User: What surface of the target does this antibody Fv cover? The target is a winged helix DNA-binding domain-containing protein, possibly just one domain of it.

Target sequence: MPDPGLDPVIHTEARLRVVSALSALGRGDRISFPRLQQLLDMTAGNLSTHLRRLEEADYVTITKTHEGRTPATYVELSDTGRAALDRYTRALRALLGGQL

Starting design: VH: QVQLQETGGGLVQPGGSMKISCVTSGFTLSDSIMSWVRQSPGKGLEWVAEIMNKKYSYTTYYAPSVKGRFTVSRDDSQNMVYLQMNNLRAEDTGIYYCAQEDEDEAYLKYWGQGTTVTVSS VL: DIVLTQTPLTLPVSPGQRATISCRASQSLIIDQQIFLNWYQQKPGQPPKLLVHAVSSLASGVPARFSGSGSGTDFTLTIHPVEPEDFATYYCQQNDPDTATFGGGTKLEIK

Here is the predicted structure of the unmutated complex.
Amino acid sequence: MPDPGLDPVIHTEARLRVVSALSALGRGDRISFPRLQQLLDMTAGNLSTHLRRLEEADYVTITKTHEGRTPATYVELSDTGRAALDRYTRALRALLGGQL
Amino acid sequence: QVQLQETGGGLVQPGGSMKISCVTSGFTLSDSIMSWVRQSPGKGLEWVAEIMNKKYSYTTYYAPSVKGRFTVSRDDSQNMVYLQMNNLRAEDTGIYYCAQEDEDEAYLKYWGQGTTVTVSS
Amino acid sequence: DIVLTQTPLTLPVSPGQRATISCRASQSLIIDQQIFLNWYQQKPGQPPKLLVHAVSSLASGVPARFSGSGSGTDFTLTIHPVEPEDFATYYCQQNDPDTATFGGGTKLEIK
């Protein structure tokens, strides 16, 4: 069976860091945009660009809401994104000969 | 082009009531959070009230100085925002602005020209 | 309520100089690693105009000579160099979950 390769949406340093951080949350857990930004040490513009790309692929869910009058943005890994990261991880292990 | 125009200001006696309006155009009001801000020579700018959009169930917020006396409302189909002011006091005198708040970052992006409310005997 | 104290109340400067306007909050404005602290400019006979949001983000069309900074309780608007059109009154504004408040204003005047 041909190797499908590494998912190009995930196979960038920035987006891999994003999906990996989100995968470390418990299932159904989410993180605020500013906390994710701090965790990854990314600018707001950089993180926003990568989240938009991941959202287009249905790998993340972005929820915009208000807590009282205060706007808040939350991010979580979707079920589709979690499955995609699992496939990416298996493909990467196969590429590296299983030595990892 | 975003436009906001306040109307309905004028002279009113203490203890009286007045309703002022904001006519909107150039944006989808139903998607917008709207605020009232007043300005007086003695107190400068003072946030008065806010009404959230349809997404946030039209929830309202009031400054402590007006809570219980003022009511903010909207009619999205007519592109109107309203401020009903009851039991008016001399300290309510000022220029009343309506403003569009940015939903994601909580700043007042567009402001109207203002309408003057004068509470005096 | 959160009180915002602006200093100075009046700031005389000459065109070409640096103007520094302070806004101090009665308590920290940090909410979940964010600060919703805004700056507005107002000229006589006009409504306020947004200059800066989120402490340091310039609104569209605002010249780079304006900058905002600060954190926690202490915030600054800097204008360098001051241009003739910058003589106006400047207000800071905060948004907490229940209310918003403005500073008392700083009038930038020609020296």
């Amino acid at each position: 069976m041909p190797d499908p390769g590494l998912d190009p949406v995930i196979h960038t340093e920035a987006r891999l860091r994003v999906v990996s951080a989100l995968s470390a949350l418990g299932r159904g857990d989410r993180i605020s945009f500013p906390r994710l930004q701090q965790l990854l040490d990314m600018t707001a513009g950089n993180l926003s660009t990568h989240l938009r790309r991941l959202e287009e692929a249905d790998y993340v869910t972005i929820t915009k809401t208000h807590e009282g009058r205060t706007p808040a943005t939350y991010v979580e890994l979707s079920d589709t994104g979690r499955a995609a990261l699992d496939r990416y991880t298996r493909a990467l292990r196969a590429l590296l000969g299983g030595q990892l | 082009q975003v436009q906001l125009q306040e109307t309905g200001g004028g002279l009113v006696q203490p203890g009286g009531s007045m309703k002022i309006s904001c006519v909107t155009s150039g944006f989808t009001l139903s998607d917008s959070i709207m605020s009232w801000v007043r300005q007086s020579p003695g107190k400068g700018l003072e946030w008065v009230a806010e009404i959230m959009n349809k997404k946030y169930s039209y929830t309202t917020y009031y400054a402590p100085s007006v809570k219980g006396r003022f009511t903010v409302s909207r009619d999205d189909s007519q592109n109107m925002v309203y401020l009903q002011m009851n039991n008016l006091r001399a300290e309510d005198t000022g220029i009343y602005y309506c403003a569009q708040e940015d939903e994601d970052e909580a700043y007042l992006k567009y402001w109207g020209q203002g309408t003057t409310v004068t509470v005096s005997s | 309520d959160i009180v915002l104290t602006q200093t100075p109340l009046t700031l005389p400067v000459s065109p070409g100089q640096r103007a520094t306007i302070s806004c101090r909050a009665s308590q920290s404005l940090i909410i979940d690693q964010q600060i919703f602290l805004n700056w507005y400019q107002q000229k006589p006979g006009q409504p306020p105009k947004l200059l800066v949001h989120a402490v340091s983000s310039l609104a569209s069309g605002v010249p780079a000579r304006f900058s905002g900074s600060g954190s926690g309780t202490d915030f600054t608007l800097t204008i360098h160099p001051v241009e003739p059109e910058d003589f106006a009154t400047y207000y800071c504004q905060q948004n907490d979950p229940d209310t918003a408040t403005f500073g008392g204003g700083t009038k930038l005047e020609i020296k």

Model: It covers two strands and the turn between them, from K64 to P71, and a neighboring patch formed by loop residue S32 and helix residues P34, R35 and Q38. Binder residues carry H: or L: for the heavy or light chain, numbered sequentially along each, and target residues have no prefix. Every structure here is predicted, and every binding outcome is computed from those structures rather than measured.

User: Would you expect H:E101Q/L:F36I to help this binder engage the target?

Model: No, it should hinder engagement. In CDR-H3, H:E101 forms a salt bridge with R69, which the neutral glutamine only grazes. In CDR-L1, isoleucine still rests against T70 and P71, as L:F36 does, but L:I31 loses T70, and the backbone hydrogen bond from L:D96 shifts from R69 to T70. Either replacement could be responsible, and the starting design stays.

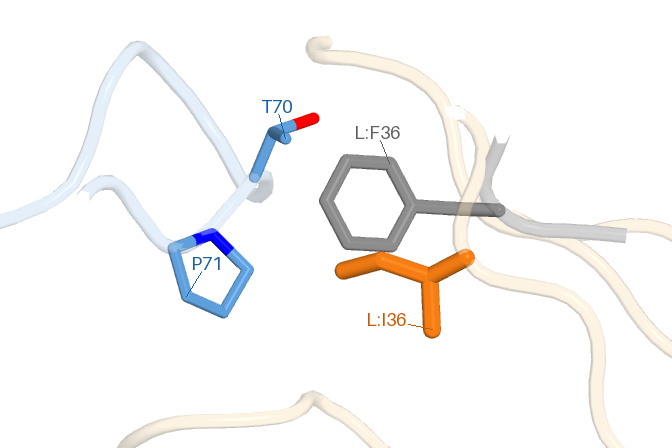
L:F36I beside T70 and P71, with the old side chain in gray, the new one in orange and target residues in blue. In every panel, a dashed line is a polar contact in that particular model; the text follows the consensus of the predictions, so the two can differ.

User: Before I order L:D96A, does it hurt binding?

Model: No, it is predicted to be essentially neutral. This CDR-L3 aspartate bonds to R69 through its backbone, while alanine only brushes R69 and T70. The H:E101 salt bridge, H:E50 packing on R69 and the H:Y61 bond to G68 also go, so the contacts don't explain the tie. The starting design stays.

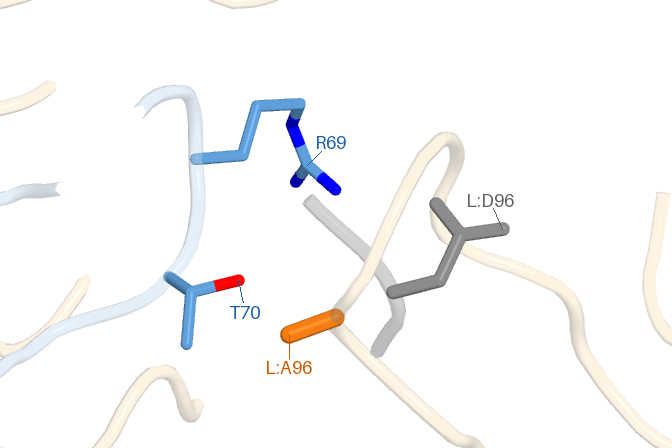
L:D96A with R69 and T70.

User: Does H:E101F/H:L108F leave binding better or worse than the best design so far?

Model: Better, by prediction, and both replacements carry forward. H:E101 gives up its salt bridge, H:L108 has no steady contact to lose, and each new phenylalanine only grazes R69. The H:Y56 bond to H66 and L:I31 packing on T70 disappear too. The contacts don't account for the gain, though the rings might firm up CDR-H3.

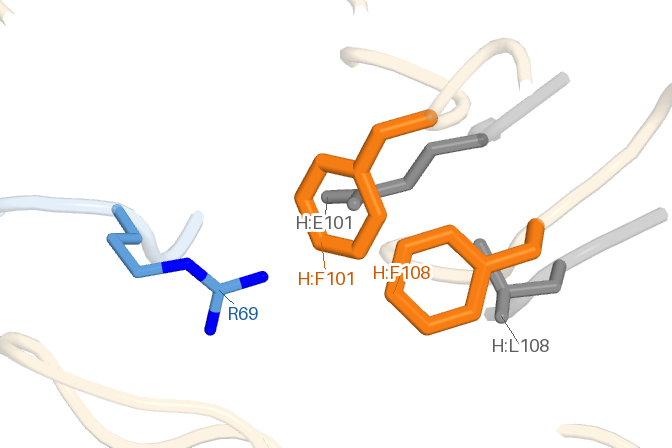
H:E101F/H:L108F with R69.

User: Would you expect H:M52F to help?

Model: Yes, it should help, and it joins the best design so far. The CDR-H2 methionine lies against H66 alone, whereas phenylalanine reaches both H66 and R69. A broad, rigid ring plausibly suits the flat faces of histidine and arginine.

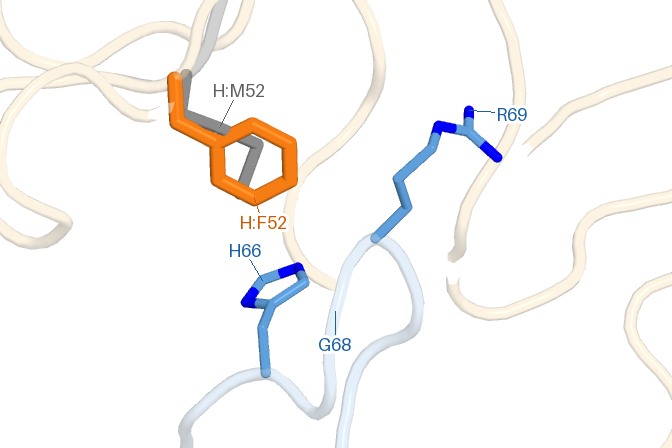
H:M52F with H66, G68 and R69.

User: Would L:Q33E hurt binding?

Model: No, the prediction is about level, so it isn't kept. The CDR-L1 glutamine hydrogen-bonds to Q38, while glutamate leans on P34 instead. That suggests the bond is replaceable and a negative charge adds little here.

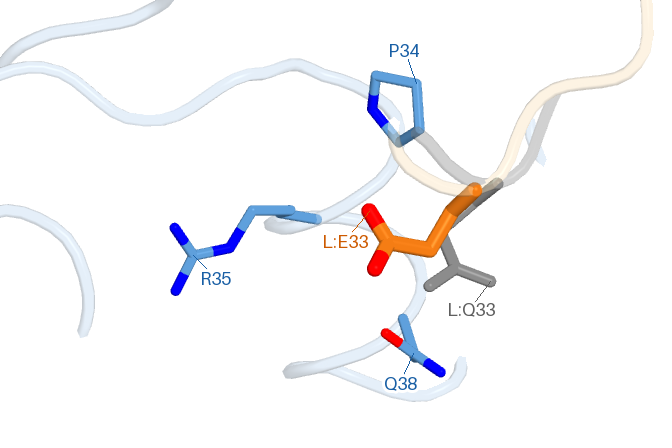
L:Q33E with P34, R35 and Q38.

User: Tell me whether H:Y56P/H:F108H comes out better or worse.

Model: Worse in the model, so neither is kept. In the best design so far, H:Y56 of CDR-H2 covers T65 and H66 and again hydrogen-bonds to H66, while proline holds no steady contact. H:F101 settles against R69, but the bonds from H:K55 to the K64 backbone and from L:Q33 to Q38 vanish. Position H:108 grazes R69 either way, so losing the tyrosine is the likelier cause, though this step doesn't isolate it.

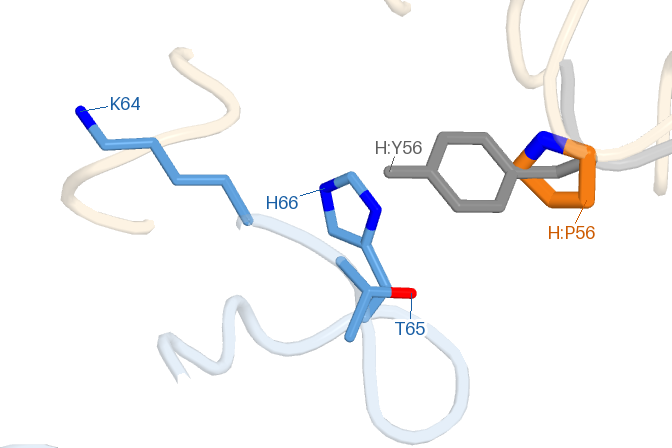
H:Y56P with K64, T65 and H66.

User: Should H:F52L/L:D32E help engagement?

Model: No, it should hinder it badly, and the pair is dropped. Leucine gives up the ring's packing on H66 and R69, only skimming G68 and R69. In CDR-L1, L:D32 hydrogen-bonds to S32, but the longer glutamate ends up near E67, where like charges may repel. H:F101 gains R69, while H:W47 loses it and the bonds to K64 and Q38 break. Both replacements could contribute.

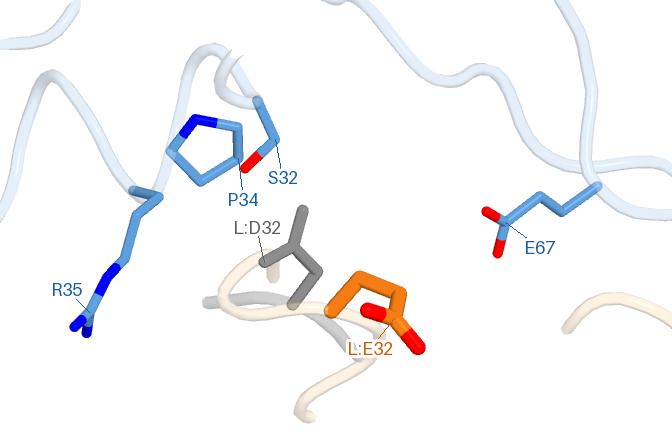
L:D32E with S32, P34, R35 and E67.

User: Before L:Q33Y/L:N95R goes on the order sheet, does it hurt binding?

Model: Yes, predicted binding suffers severely, and both are set aside. L:Q33 bonds to Q38 and L:N95, in CDR-L3, bonds to R69, but the variant has no reliable placement, so its contacts can't be read. An arginine beside R69 could bring crowding and repulsion, though the tyrosine may also matter.

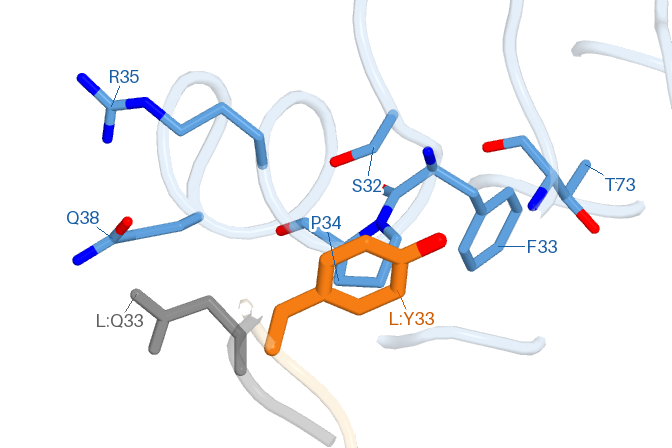
L:Q33Y laid onto the earlier design's pose, with S32, F33, P34, R35, Q38 and T73.

User: Is L:Q34Y better or worse than the best design so far?

Model: Worse, as modelled, so glutamine stays. Tyrosine keeps this CDR-L1 position's contact with P34, adds A72 and bonds to the T73 backbone, while L:P97 picks up E67. However, three hydrogen bonds go: H:K55 to K64, L:D32 to S32 and L:Q33 to Q38. The larger ring seems to win its contacts by displacing others.

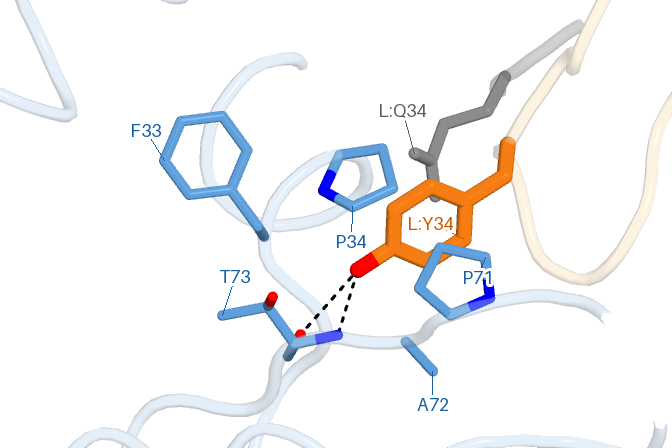
L:Q34Y with F33, P34, P71, A72 and T73.

User: Would you expect L:F36H to help?

Model: No, it should weaken binding greatly, so phenylalanine stays. Histidine still sits against T70 and P71, yet the same three bonds to K64, S32 and Q38 are lost. A smaller, polar ring is probably a poor partner for proline and the threonine methyl group.

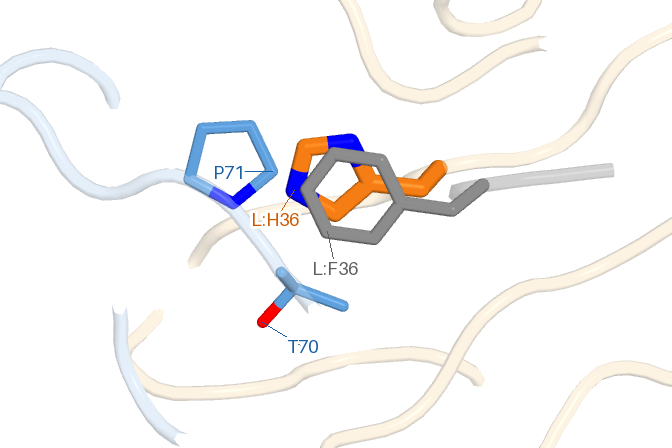
L:F36H with T70 and P71.

User: Does L:Q33L/L:D96N hurt binding?

Model: No, it is predicted to help, and both carry forward. Leucine trades the glutamine's bond to Q38 for packing along P34, R35 and Q38. Asparagine loses the aspartate's backbone bond to R69 and only brushes R69 and T70. Since alanine behaves similarly at L:96 and is neutral, nonpolar contact with the helix is the likelier source of the gain, though that isn't isolated.

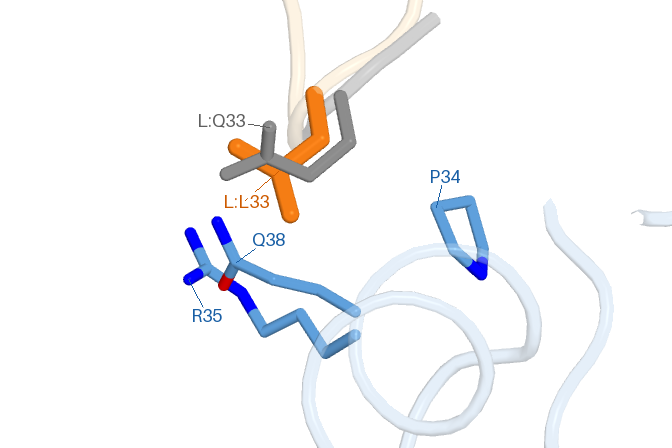
L:Q33L with P34, R35 and Q38.

User: Does L:T99D/L:A100T leave binding better or worse?

Model: Far worse, by prediction, and neither is kept. In CDR-L3, aspartate preserves the threonine's backbone bond to R69, and L:T100 presses on R69 where alanine only grazes it. L:I31 and L:N96 gain contacts with T70, and L:N95 with the R69 backbone, but H:F52 loses R69. The pocket around the arginine may be distorted, although the contacts hardly explain so large a drop.

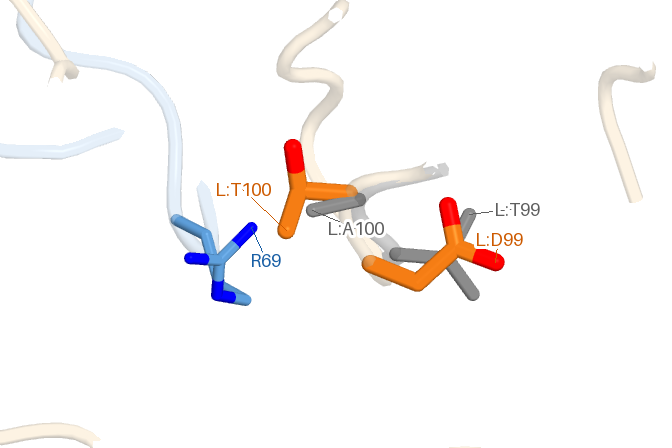
L:T99D/L:A100T with R69.

User: Would you expect H:F101W/L:A100W to improve engagement?

Model: No, it should hinder it severely, so the pair is dropped. Both original residues sit at the fringe of R69, and with two tryptophans the model can't place the binder with confidence. Overfilling that space is a plausible cause, but neither replacement can be singled out.

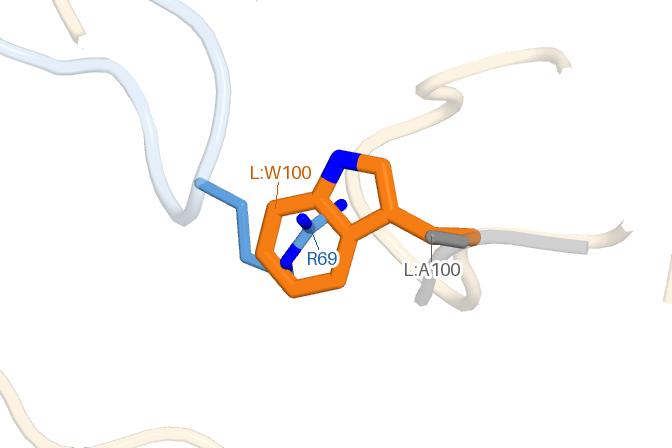
L:A100W laid onto the earlier design's pose, with R69.

User: Before I order L:L33G, does it hurt?

Model: Yes, predicted binding suffers, so leucine stays. It spans P34, R35 and Q38, while glycine makes only a faint contact with P34. This single replacement supports a role for the leucine's packing, though glycine may also loosen the loop.

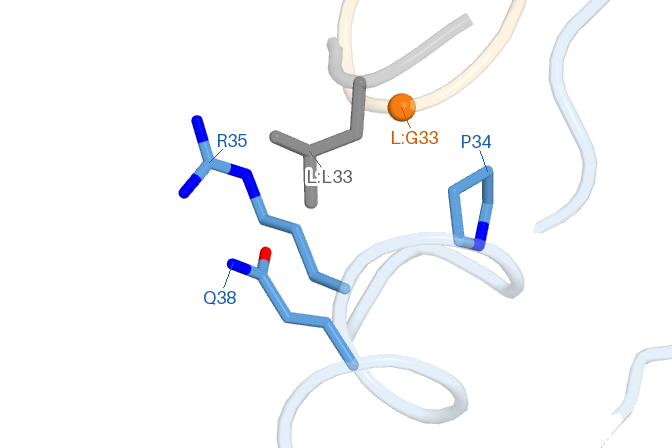
L:L33G with P34, R35 and Q38.

User: Tell me whether L:F36A does better or worse.

Model: Far worse in the model, and it isn't kept. Alanine loses the hold on T70 and P71, and L:L33 moves from P34 toward E67 and T70. H:F101 gains R69, but H:K55 loses K64 and H:Y56 loses T65. As with histidine, changes reach both chains, suggesting that the phenylalanine helps seat the whole binder.

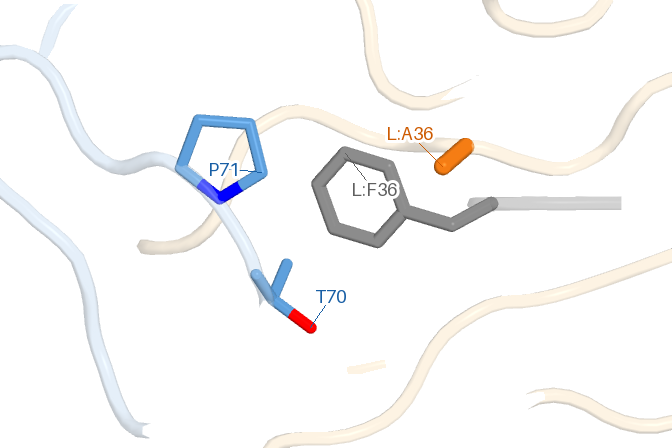
L:F36A with T70 and P71.

User: Should L:D32E/L:T99Q help the binder engage?

Model: No, it should hinder engagement, and both are set aside. In the best design so far, L:D32 bonds to S32 and also forms a salt bridge with R35. Glutamate keeps only the bridge, while glutamine at L:99 keeps the backbone bond to R69. The shorter acid may fit better, but the glutamine could share the blame.

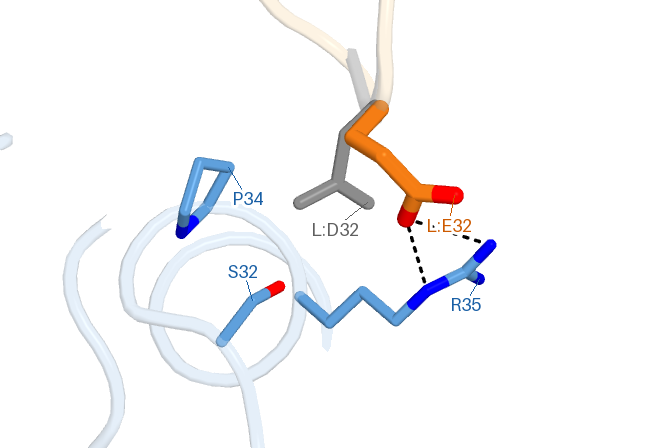
L:D32E with S32, P34 and R35.

User: Would L:P97A hurt binding?

Model: Yes, it is expected to, so proline stays. L:P97 makes a backbone-to-backbone hydrogen bond with R69, which alanine only grazes. Proline's rigidity probably holds CDR-L3 in the shape that bond requires.

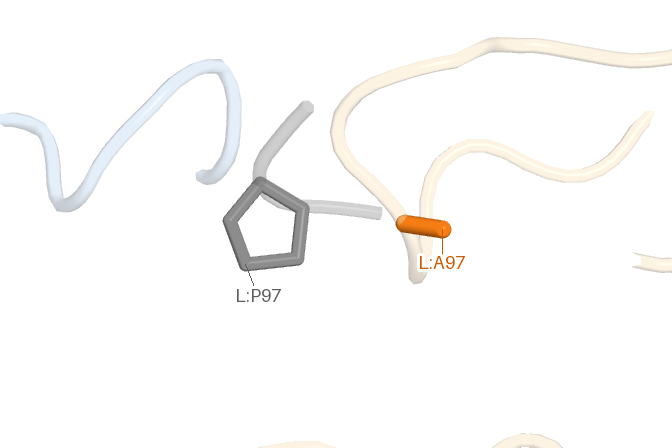
L:P97A with the old binder laid onto the new pose, and no target residue close enough to draw.

User: Is L:D32E/L:N96D better or worse than the best design so far?

Model: Far worse, by prediction, so neither is kept. Aspartate at L:96 regains its backbone bond to R69, but glutamate at L:32 loses both S32 and R35 and just brushes P34. Every step containing L:D32E loses the S32 bond and fares worse, which casts suspicion on it, although it never appears alone.

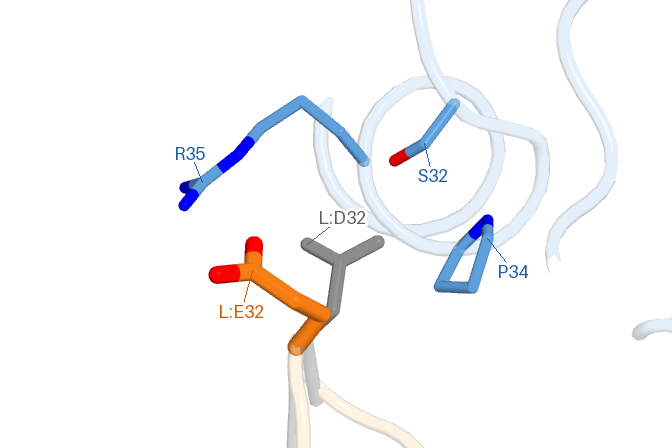
L:D32E with S32, P34 and R35.

User: Which design is best overall?

Model: The one carrying H:M52F/H:E101F/H:L108F/L:Q33L/L:D96N. It has a confidently modelled interface and is predicted to bind far better than the start.

Final design: VH: QVQLQETGGGLVQPGGSMKISCVTSGFTLSDSIMSWVRQSPGKGLEWVAEIFNKKYSYTTYYAPSVKGRFTVSRDDSQNMVYLQMNNLRAEDTGIYYCAQFDEDEAYFKYWGQGTTVTVSS VL: DIVLTQTPLTLPVSPGQRATISCRASQSLIIDLQIFLNWYQQKPGQPPKLLVHAVSSLASGVPARFSGSGSGTDFTLTIHPVEPEDFATYYCQQNNPDTATFGGGTKLEIK

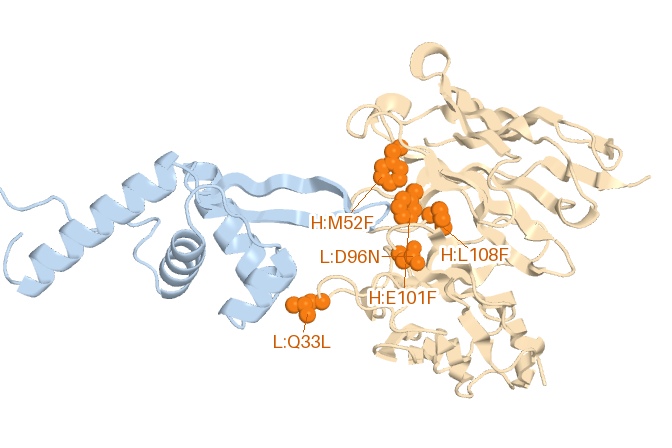
The whole final complex, with the target in pale blue, the binder in pale orange and side chains that differ from the start as orange spheres.

User: What does this target want from a binder?

Model: The predictions favor a pocket around R69, with a salt bridge from H:E50, aromatic walls from H:W47, H:F52 and H:Y61, a hydrogen bond from L:N95, and backbone bonds from L:P97 and L:T99. A second acid at H:101 appears dispensable, since phenylalanines there and at H:108 do better as a pair.

Along the strands, they favor rings: H:F52 and H:Y56 on H66, and the nonpolar L:F36 on T70 and P71, with H:K55 bonding to the K64 backbone. On the helix side, they favor leucine at L:33 against P34, R35 and Q38, and probably the short aspartate at L:32 to reach both S32 and R35.

They argue against a small or polar residue at L:36, glycine at L:33, tyrosine at L:34 and alanine in place of L:P97. With less certainty, because these replacements come in pairs, they also discourage removing the rings at H:52 or H:56, lengthening L:D32, and crowding R69 with tryptophans or another arginine.